# A minibinder against the Nocardia tail terminator

The target was the tail terminator from Nocardia: MSEPISFADIEIALANHLTTELAARNVLVPVVIAVPSTRPKRFVRLVRVGGSTSNLVTDRPRIVAECWDSIGAGAADLARIVRALIRATAPGYIGPVWVNKVIDLGIAFIPDPDTNTPRYLVSAELHVRGEELT

The starting design was a 66-residue minibinder: QNYDGEYIPDDQLPDEEKESKALLKFMRKTFPENFKLALEALQKVFEKKGYGLDKDGNVYKLKKAQ

Folding the sequences together gives this model.
């Protein structure tokens, strides 16, 4: 009997990957899982919004990358870069996670309802291989 | 990491490098895991421009390629 499969690391793995790839392009923004209590002017938040396991060792998480900026054009520019970086993860590893395929589900402009801060939401479904819990 | 170069005070940095350093300091305080990853990647960017960036955020003008 194989070990249980964990997919919690996909959000962390992607956050780390995006942080590195954005910084390499001189885009210094935090990439976080939760909205920070002290909000920077510009940041990316990753949210798993769904997905299904296709078999015992694969998962298809749907990820939304919320690209926040105090200026709408800045959020759009960030979203364009993030979208390209997410699409470029397949095929390949992001940290320990093998990404087989990325399905681009589009970009939507959805300001934060509480603050009216501009944000573009980049949606994608990543097809990933799970890791055994040992 | 030790660089072979002259230390550059913050007020003598080009505007882009000064902004990058300021953002990195903010990340160090607020997002330490992001900071470590960003620093590593940014060091490569600085080196391509002829600057060294150490783990403490100090900037050096490099005298030769590394």
């Amino acid at each position: 009997m194989s070990e249980p499969i964990s997919f919690a690391d996909i959000e962390i793995a992607l956050a780390n990957h995006l942080t590195t790839e954005l910084a390499a392009r001189n885009v210094l923004v935090p990439v976080v899982i939760a909205v920070p209590s002290t909000r920077p002017k510009r940041f990316v938040r990753l949210v798993r919004v769904g997905g299904s396991t296709s078999n015992l060792v694969t998962d298809r998480p749907r990820i939304v990358a919320e690209c926040w900026d105090s200026i709408g054009a800045g959020a759009a520019d960030l979203a364009r870069i993030v979208r390209a970086l997410i699409r470029a993860t397949a095929p390949g590893y992001i940290g320990p996670v093998w990404v087989n395929k990325v399905i681009d589900l589009g970009i939507a402009f959805i300001p934060d309802p509480d603050t009216n801060t501009p944000r573009y939401l980049v949606s994608a479904e990543l097809h990933v291989r799970g890791e055994e819990l040992t | 990491q030790n660089y072979d170069g002259e230390y550059i005070p913050d007020d003598q940095l080009p505007d882009e490098e000064k902004e990058s350093k300021a953002l990195l300091k903010f990340m160090r305080k607020t997002f330490p895991e992001n900071f470590k990853l960003a620093l590593e990647a940014l060091q490569k960017v600085f080196e391509k421009k002829g600057y060294g960036l150490d783990k403490d955020g100090n900037v050096y003008k490099l005298k030769k390629a590394q």

The site comprised a target helix, bearing Asn16, Thr19, Thr20, Ala23 and Ala24, and a largely nonpolar stretch of loop residues between Asn26 and Pro40. The binder's first helix lay along the loop residues, its second lay mainly against the target helix, and its Phe31 sat in the connection between the two.

All structures and changes in binding were computed, not measured. Each variant was made from, and compared with, the best design up to that point, called the working design.

## The second helix and its neighbors

The first variant changed binder Val45, which rested on target Ala24, to Ile. Predicted affinity fell, and no reliable pose emerged. The extra methyl group may have been hard to accommodate against the target helix.

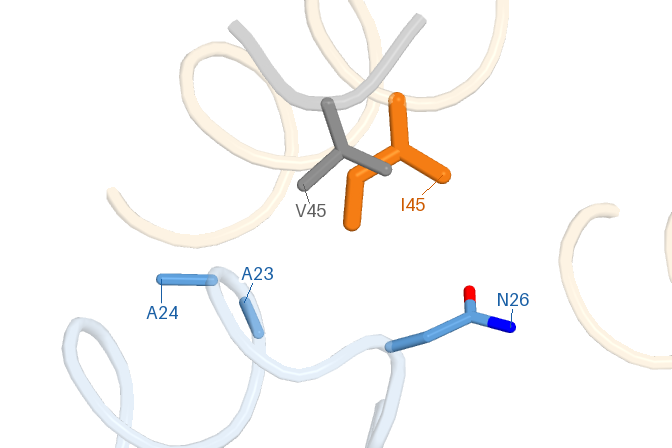
Val45 to Ile, with the old side chain in gray, the new one in orange, and target Ala23, Ala24 and Asn26 in blue. Dashes in these pictures mark polar contacts in a single prediction; the text goes by what most predictions agree on, which may be fewer bonds.

The next combined Met27 to Thr, Asn34 to Met and Gly52 to Ile. Met27, in the first helix, touched target Pro30. Asn34, in the second, hydrogen-bonded to target Thr19 and the Val31 backbone, while Gly52, in a strand, had no steady contact. This binder was predicted to engage less tightly than the working design, and its placement was uncertain. Methionine cannot reproduce the amide's hydrogen bonds, though any of the replacements could have contributed.

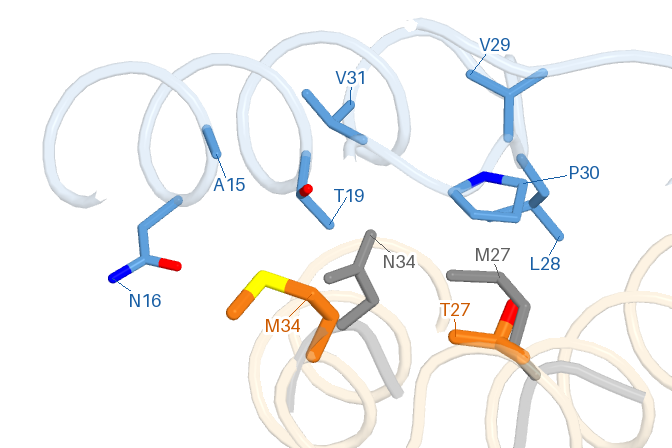
Asn34 to Met and Met27 to Thr, laid onto the earlier pose near target Thr19, Pro30 and Val31.

Asn34 to Ile came with Val45 to Ile and Lys49 to Ile, all in the second helix, where Lys49 only grazed target Asn26. Computed affinity decreased, and the binder had no well-defined position. Ile45 had already been unfavorable alone, and removing the Asn34 amide plausibly cost something too.

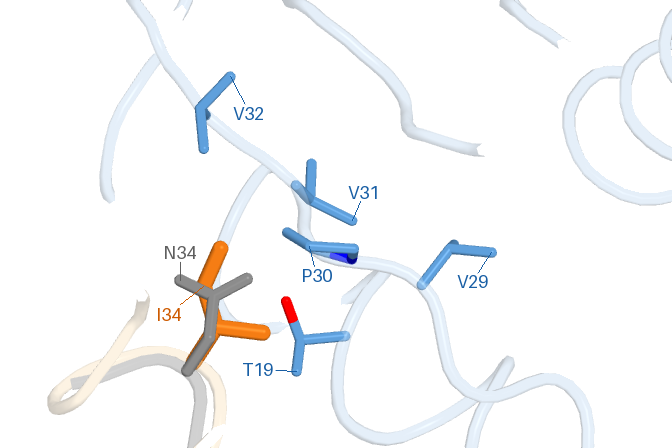
Asn34 to Ile, superimposed on the earlier pose beside target Thr19, Pro30 and Val31.

## Along the target loop

Binder Leu23, which lay against target Leu28 from the first helix, was changed to Lys. The variant was predicted to engage far more strongly and became the working design. Lys23 kept the Leu28 contact, and binder Met27 now reached Leu28 as well. Lysine probably suited this position because its methylenes can cover a leucine while its charged tip stays in water.

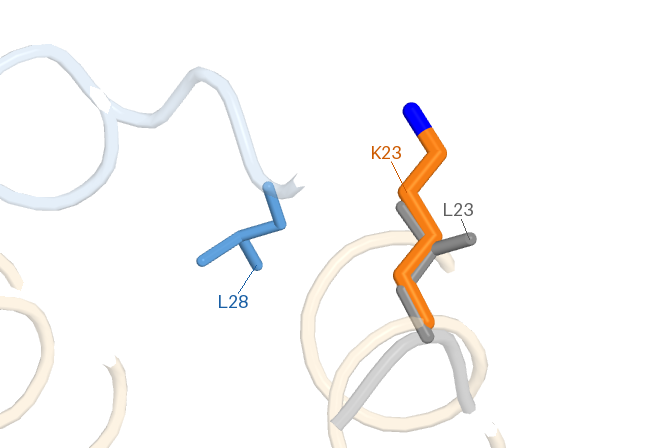
Leu23 to Lys beside target Leu28.

Phe26 to Val, Phe31 to Met and Leu37 to Lys were tried together. Phe26 touched target Pro40, Phe31 nestled among Pro30, Val32, Pro36 and Pro40, and Leu37 lay on Asn16 and Thr19. The prediction was a far poorer binder, with no dependable pose. Aromatic rings stack well against prolines, so their loss was a likely cause, although the new lysine's effect could not be separated.

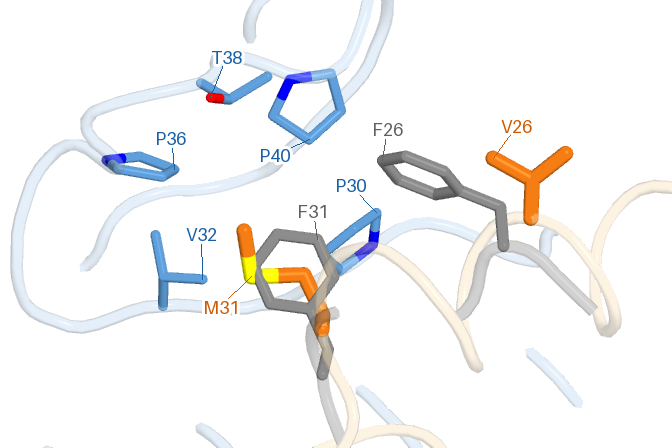
Phe31 to Met and Phe26 to Val near target Pro30, Val32, Pro36 and Pro40.

## Where the helices meet

Binder Ala41, facing target Thr20, Ala23 and Ala24, was changed to Val. Predicted affinity dropped sharply. Valine touched the same residues, but binder Asn34 lost its packing against target Thr19. The branched side chain may have wedged the helices slightly apart.

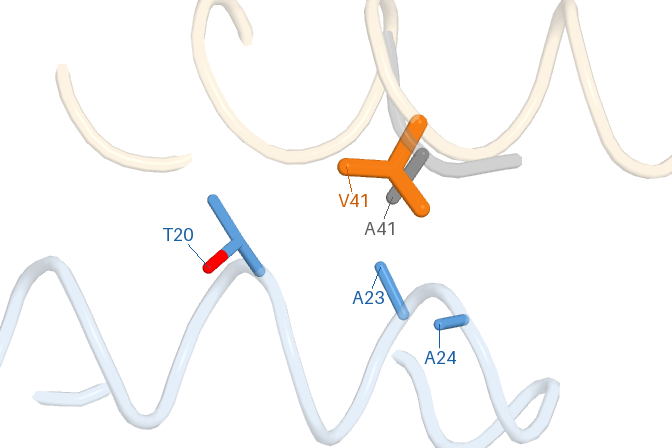
Ala41 to Val against target Thr20, Ala23 and Ala24.

Another variant carried Phe31 to Leu, Leu42 to Ile and Val45 to Gln. The original residues contacted the target's proline-rich patch, Leu28 and Ala24, respectively. Modelled binding was much less tight than the working design's, and the binder could not be placed reliably. The result again suggested a need for the Phe31 ring, without isolating it.

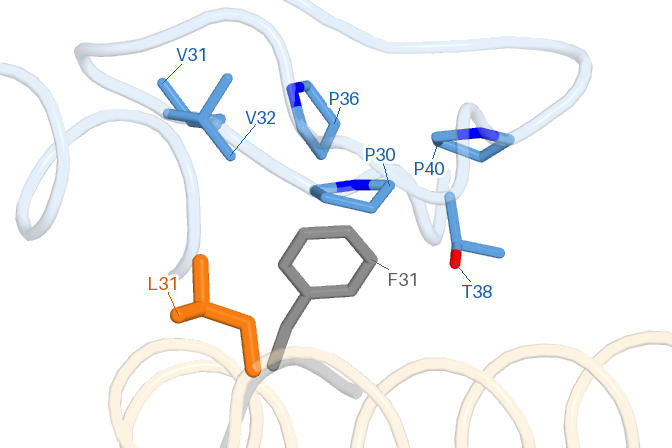
Phe31 to Leu, laid onto the earlier pose among target Pro30, Val32, Pro36 and Pro40.

## Around target Asn26 and Leu28

Binder Ser20, which hydrogen-bonded to target Asn26 from the first helix, was changed to Tyr. Computed affinity decreased. Yet tyrosine retained a hydrogen bond to Asn26 and added packing against both Asn26 and Leu28, so the contacts did not explain the loss.

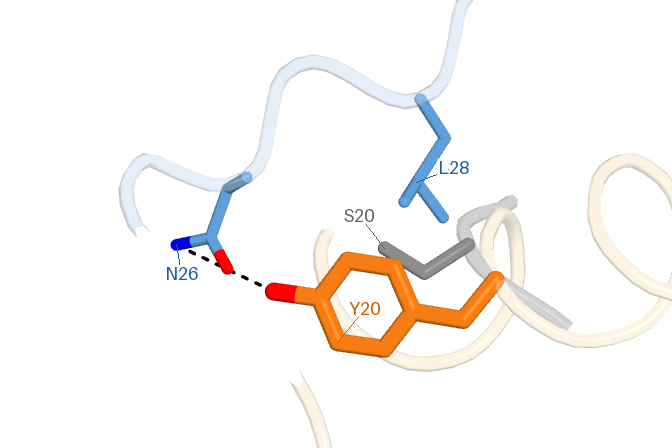
Ser20 to Tyr beside target Asn26 and Leu28.

Binder Leu42, which reached target Leu28 from the second helix, was changed to Ala. This variant was predicted to engage more strongly and was carried forward. Ala42 only brushed target Ala23 and Leu28, but its surroundings adjusted: binder Leu24 met Leu28, Val45 met Asn26, and Leu37 gained a backbone hydrogen bond to Thr20, while Ala41 lost contact with Thr20. Removing bulk seemingly let both binder helices settle more favorably.

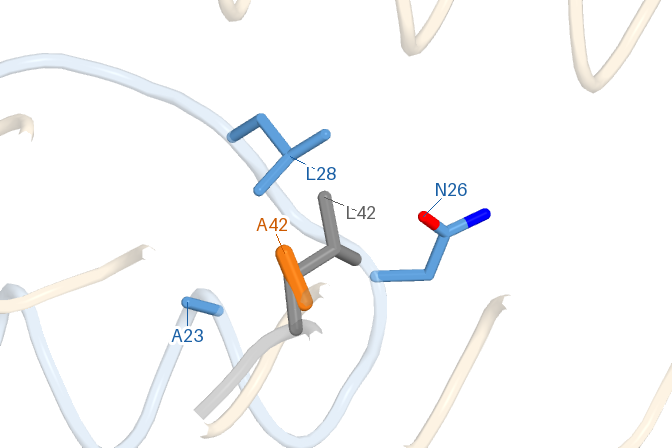
Leu42 to Ala near target Ala23, Asn26 and Leu28.

Lys23 to Met was then combined with Asn34 to Phe and Ala38 to Thr. Lys23 covered target Leu28, Asn34 bridged Thr19 and Val31, and Ala38 lightly touched Thr19 and Ala23. The result was expected to be a far poorer binder. The pose shifted, with Phe34 lying against target Ile12, Ala15 and Ile33, Met23 on Leu28 and Pro30, and Thr38 skimming Thr19. The hydrogen bonds from position 34 were gone, as were those from binder Glu16 and Ser20 to Asn26. New nonpolar contacts apparently could not make up for them.

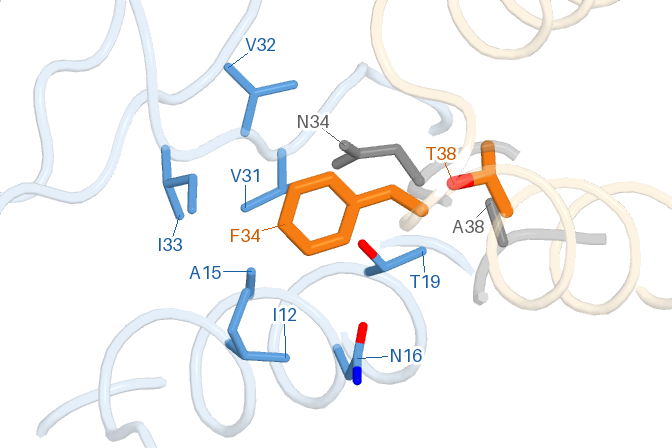
Asn34 to Phe and Ala38 to Thr near target Ile12, Ala15, Thr19 and Ile33, with the old binder laid onto the new pose.

Ser20 to Tyr was tried again, now exchanging this partner of target Asn26 in a design containing Ala42. Predicted affinity went down steeply, and this time no trustworthy pose was found. Perhaps the resettled interface had less room for a rigid ring.

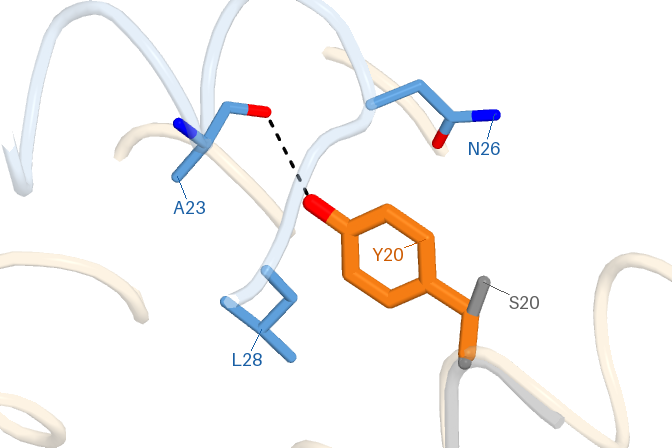
Ser20 to Tyr near target Ala23, Asn26 and Leu28.

The same serine, with its hydrogen bond to target Asn26, was next changed to Gln. This binder was predicted to hold about as tightly as the working design, which therefore kept Ser20. Glutamine hydrogen-bonded to both the side chain and backbone of Asn26 and leaned on Asn26 and Leu28, while binder Val45 lost contact with Ala24. A flexible, neutral polar residue seemed acceptable here, its gains possibly offset by that loss.

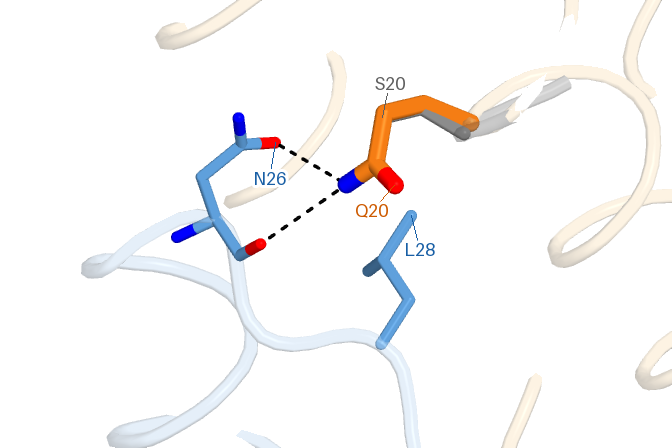
Ser20 to Gln beside target Asn26 and Leu28.

## Across the site, from Asn16 to Pro30

Gln12 to Val, Met27 to Leu and Leu37 to Thr came together. Gln12, in a binder loop, had no steady partner. Met27 by now touched target Leu28, Val29 and Pro30, and Leu37 lay on Asn16 and Thr19, with its backbone bond to Thr20. Computed affinity increased, and all three replacements entered the working design.

Val12 still made no steady contact, Leu27 kept Leu28 and Pro30, and Thr37 kept Asn16 and Thr19 without the backbone bond. Binder Asn34 also lost its packing on Thr19, so the contacts offered no clear reason for the gain. A small polar residue at 37 may simply have suited its polar neighbors.

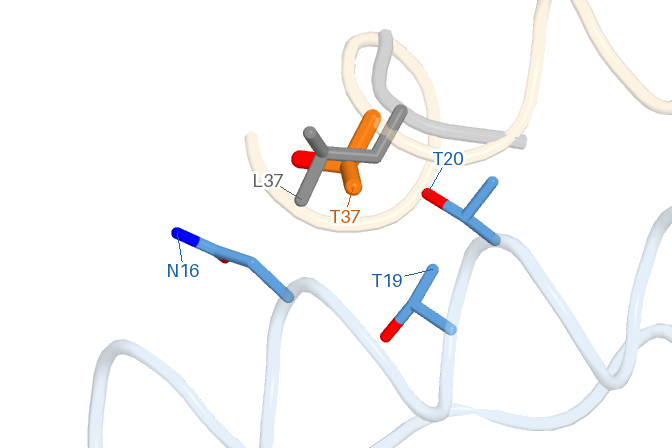
Leu37 to Thr near target Asn16, Thr19 and Thr20.

Binder Ser20, still bonded to target Asn26, was changed to Asp. The variant was predicted to engage far less strongly, and its pose was unresolved. Since glutamine had been tolerated, the likely difficulty was a negative charge on a short side chain, near target Leu28 and a helical turn from binder Glu16.

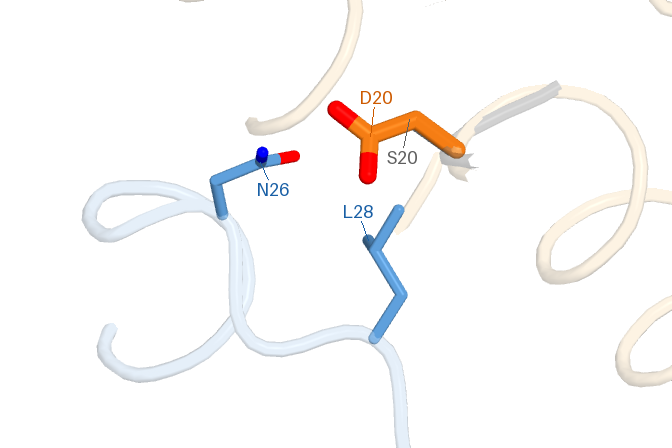
Ser20 to Asp, superimposed on the earlier pose beside target Asn26 and Leu28.

Ser20 to Ala, Lys23 to Met and Ala42 to Leu altered, respectively, the hydrogen bond partner of target Asn26, a cover for Leu28, and a glancing contact with Ala23 and Leu28. The prediction was a much weaker binder. Ala20 had no steady contact, Met23 spread over Leu28, Val29 and Pro30, and Leu42 returned to Leu28. The pose shifted, drawing binder Phe26 further onto the proline patch while Glu16 left Asn26, and Leu24 and Leu27 left Leu28. Both variants containing Met23 had shifted, but neither tested it alone.

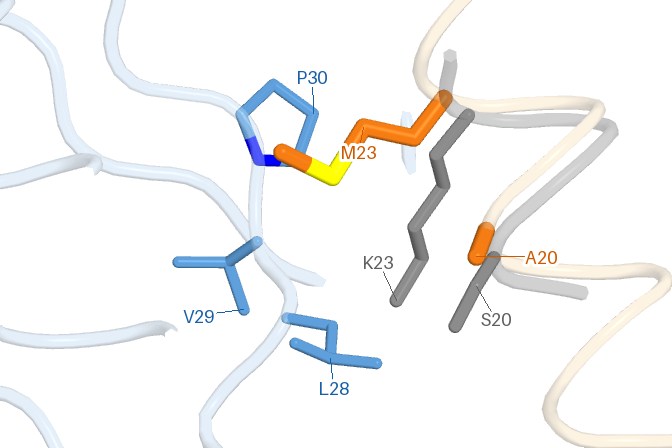
Lys23 to Met and Ser20 to Ala near target Leu28, Val29 and Pro30, with the old binder laid onto the new pose.

Pro14 to Leu was combined with Glu16 to Ser and Thr37 to Leu. Pro14 lay in a binder loop without a steady partner, Glu16 hydrogen-bonded to target Asn26, and Thr37 touched Asn16 and Thr19. Predicted affinity fell a long way. Neither Leu14 nor Ser16 held a contact, although Leu37 regained the backbone bond to Thr20 and binder Asn34 packed against Thr19 again. Losing the Glu16 hydrogen bond was a plausible cause, as was losing the threonine or the proline's stiffening of the loop.

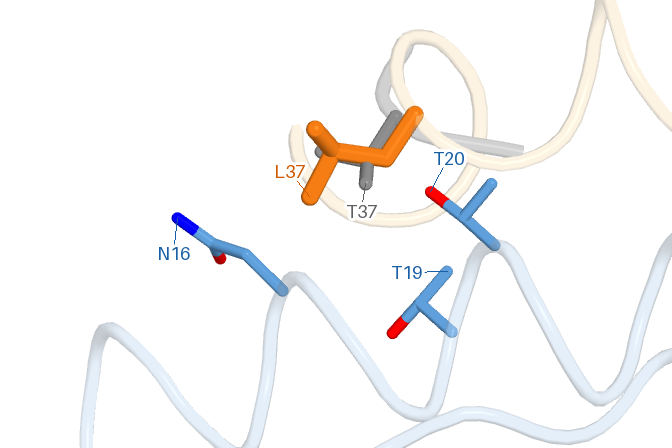
Thr37 to Leu near target Asn16, Thr19 and Thr20.

## The interface as a whole

The best design carried Gln12 to Val, Leu23 to Lys, Met27 to Leu, Leu37 to Thr and Leu42 to Ala. It was predicted to bind far better than the starting design, with a confidently modelled interface.

Its sequence was: QNYDGEYIPDDVLPDEEKESKAKLKFLRKTFPENFKTALEAAQKVFEKKGYGLDKDGNVYKLKKAQ

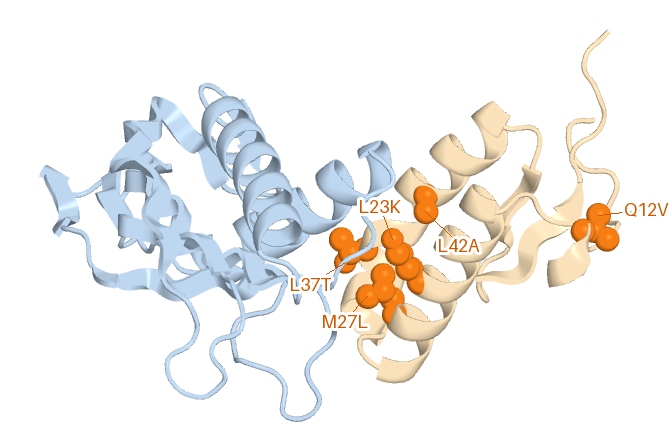
The final complex, with the target in pale blue, the binder in pale orange, and side chains that differ from the start as orange spheres.

The predictions favored a binder that covered the target's nonpolar loop and placed hydrogen bonds around it. Binder Phe26 and Phe31 supplied rings for the proline patch, while Lys23, Leu24 and Leu27 gathered around target Leu28, with lysine much preferred to leucine at 23. Binder Asn34 offered an amide to target Thr19 and the Val31 backbone, and Glu16 and Ser20 held target Asn26, with glutamine an equal alternative at 20. Against the target helix, the predictions favored compact side chains: Thr37, Ala41, Ala42 and Val45.

Single replacements argued against tyrosine or aspartate at 20 and against extra bulk at 41, 42 or 45. Replacing the interface phenylalanines, Asn34 or Glu16 was also disfavored in the predictions, though that evidence, like the case for Leu27 and Thr37, came only from combined replacements.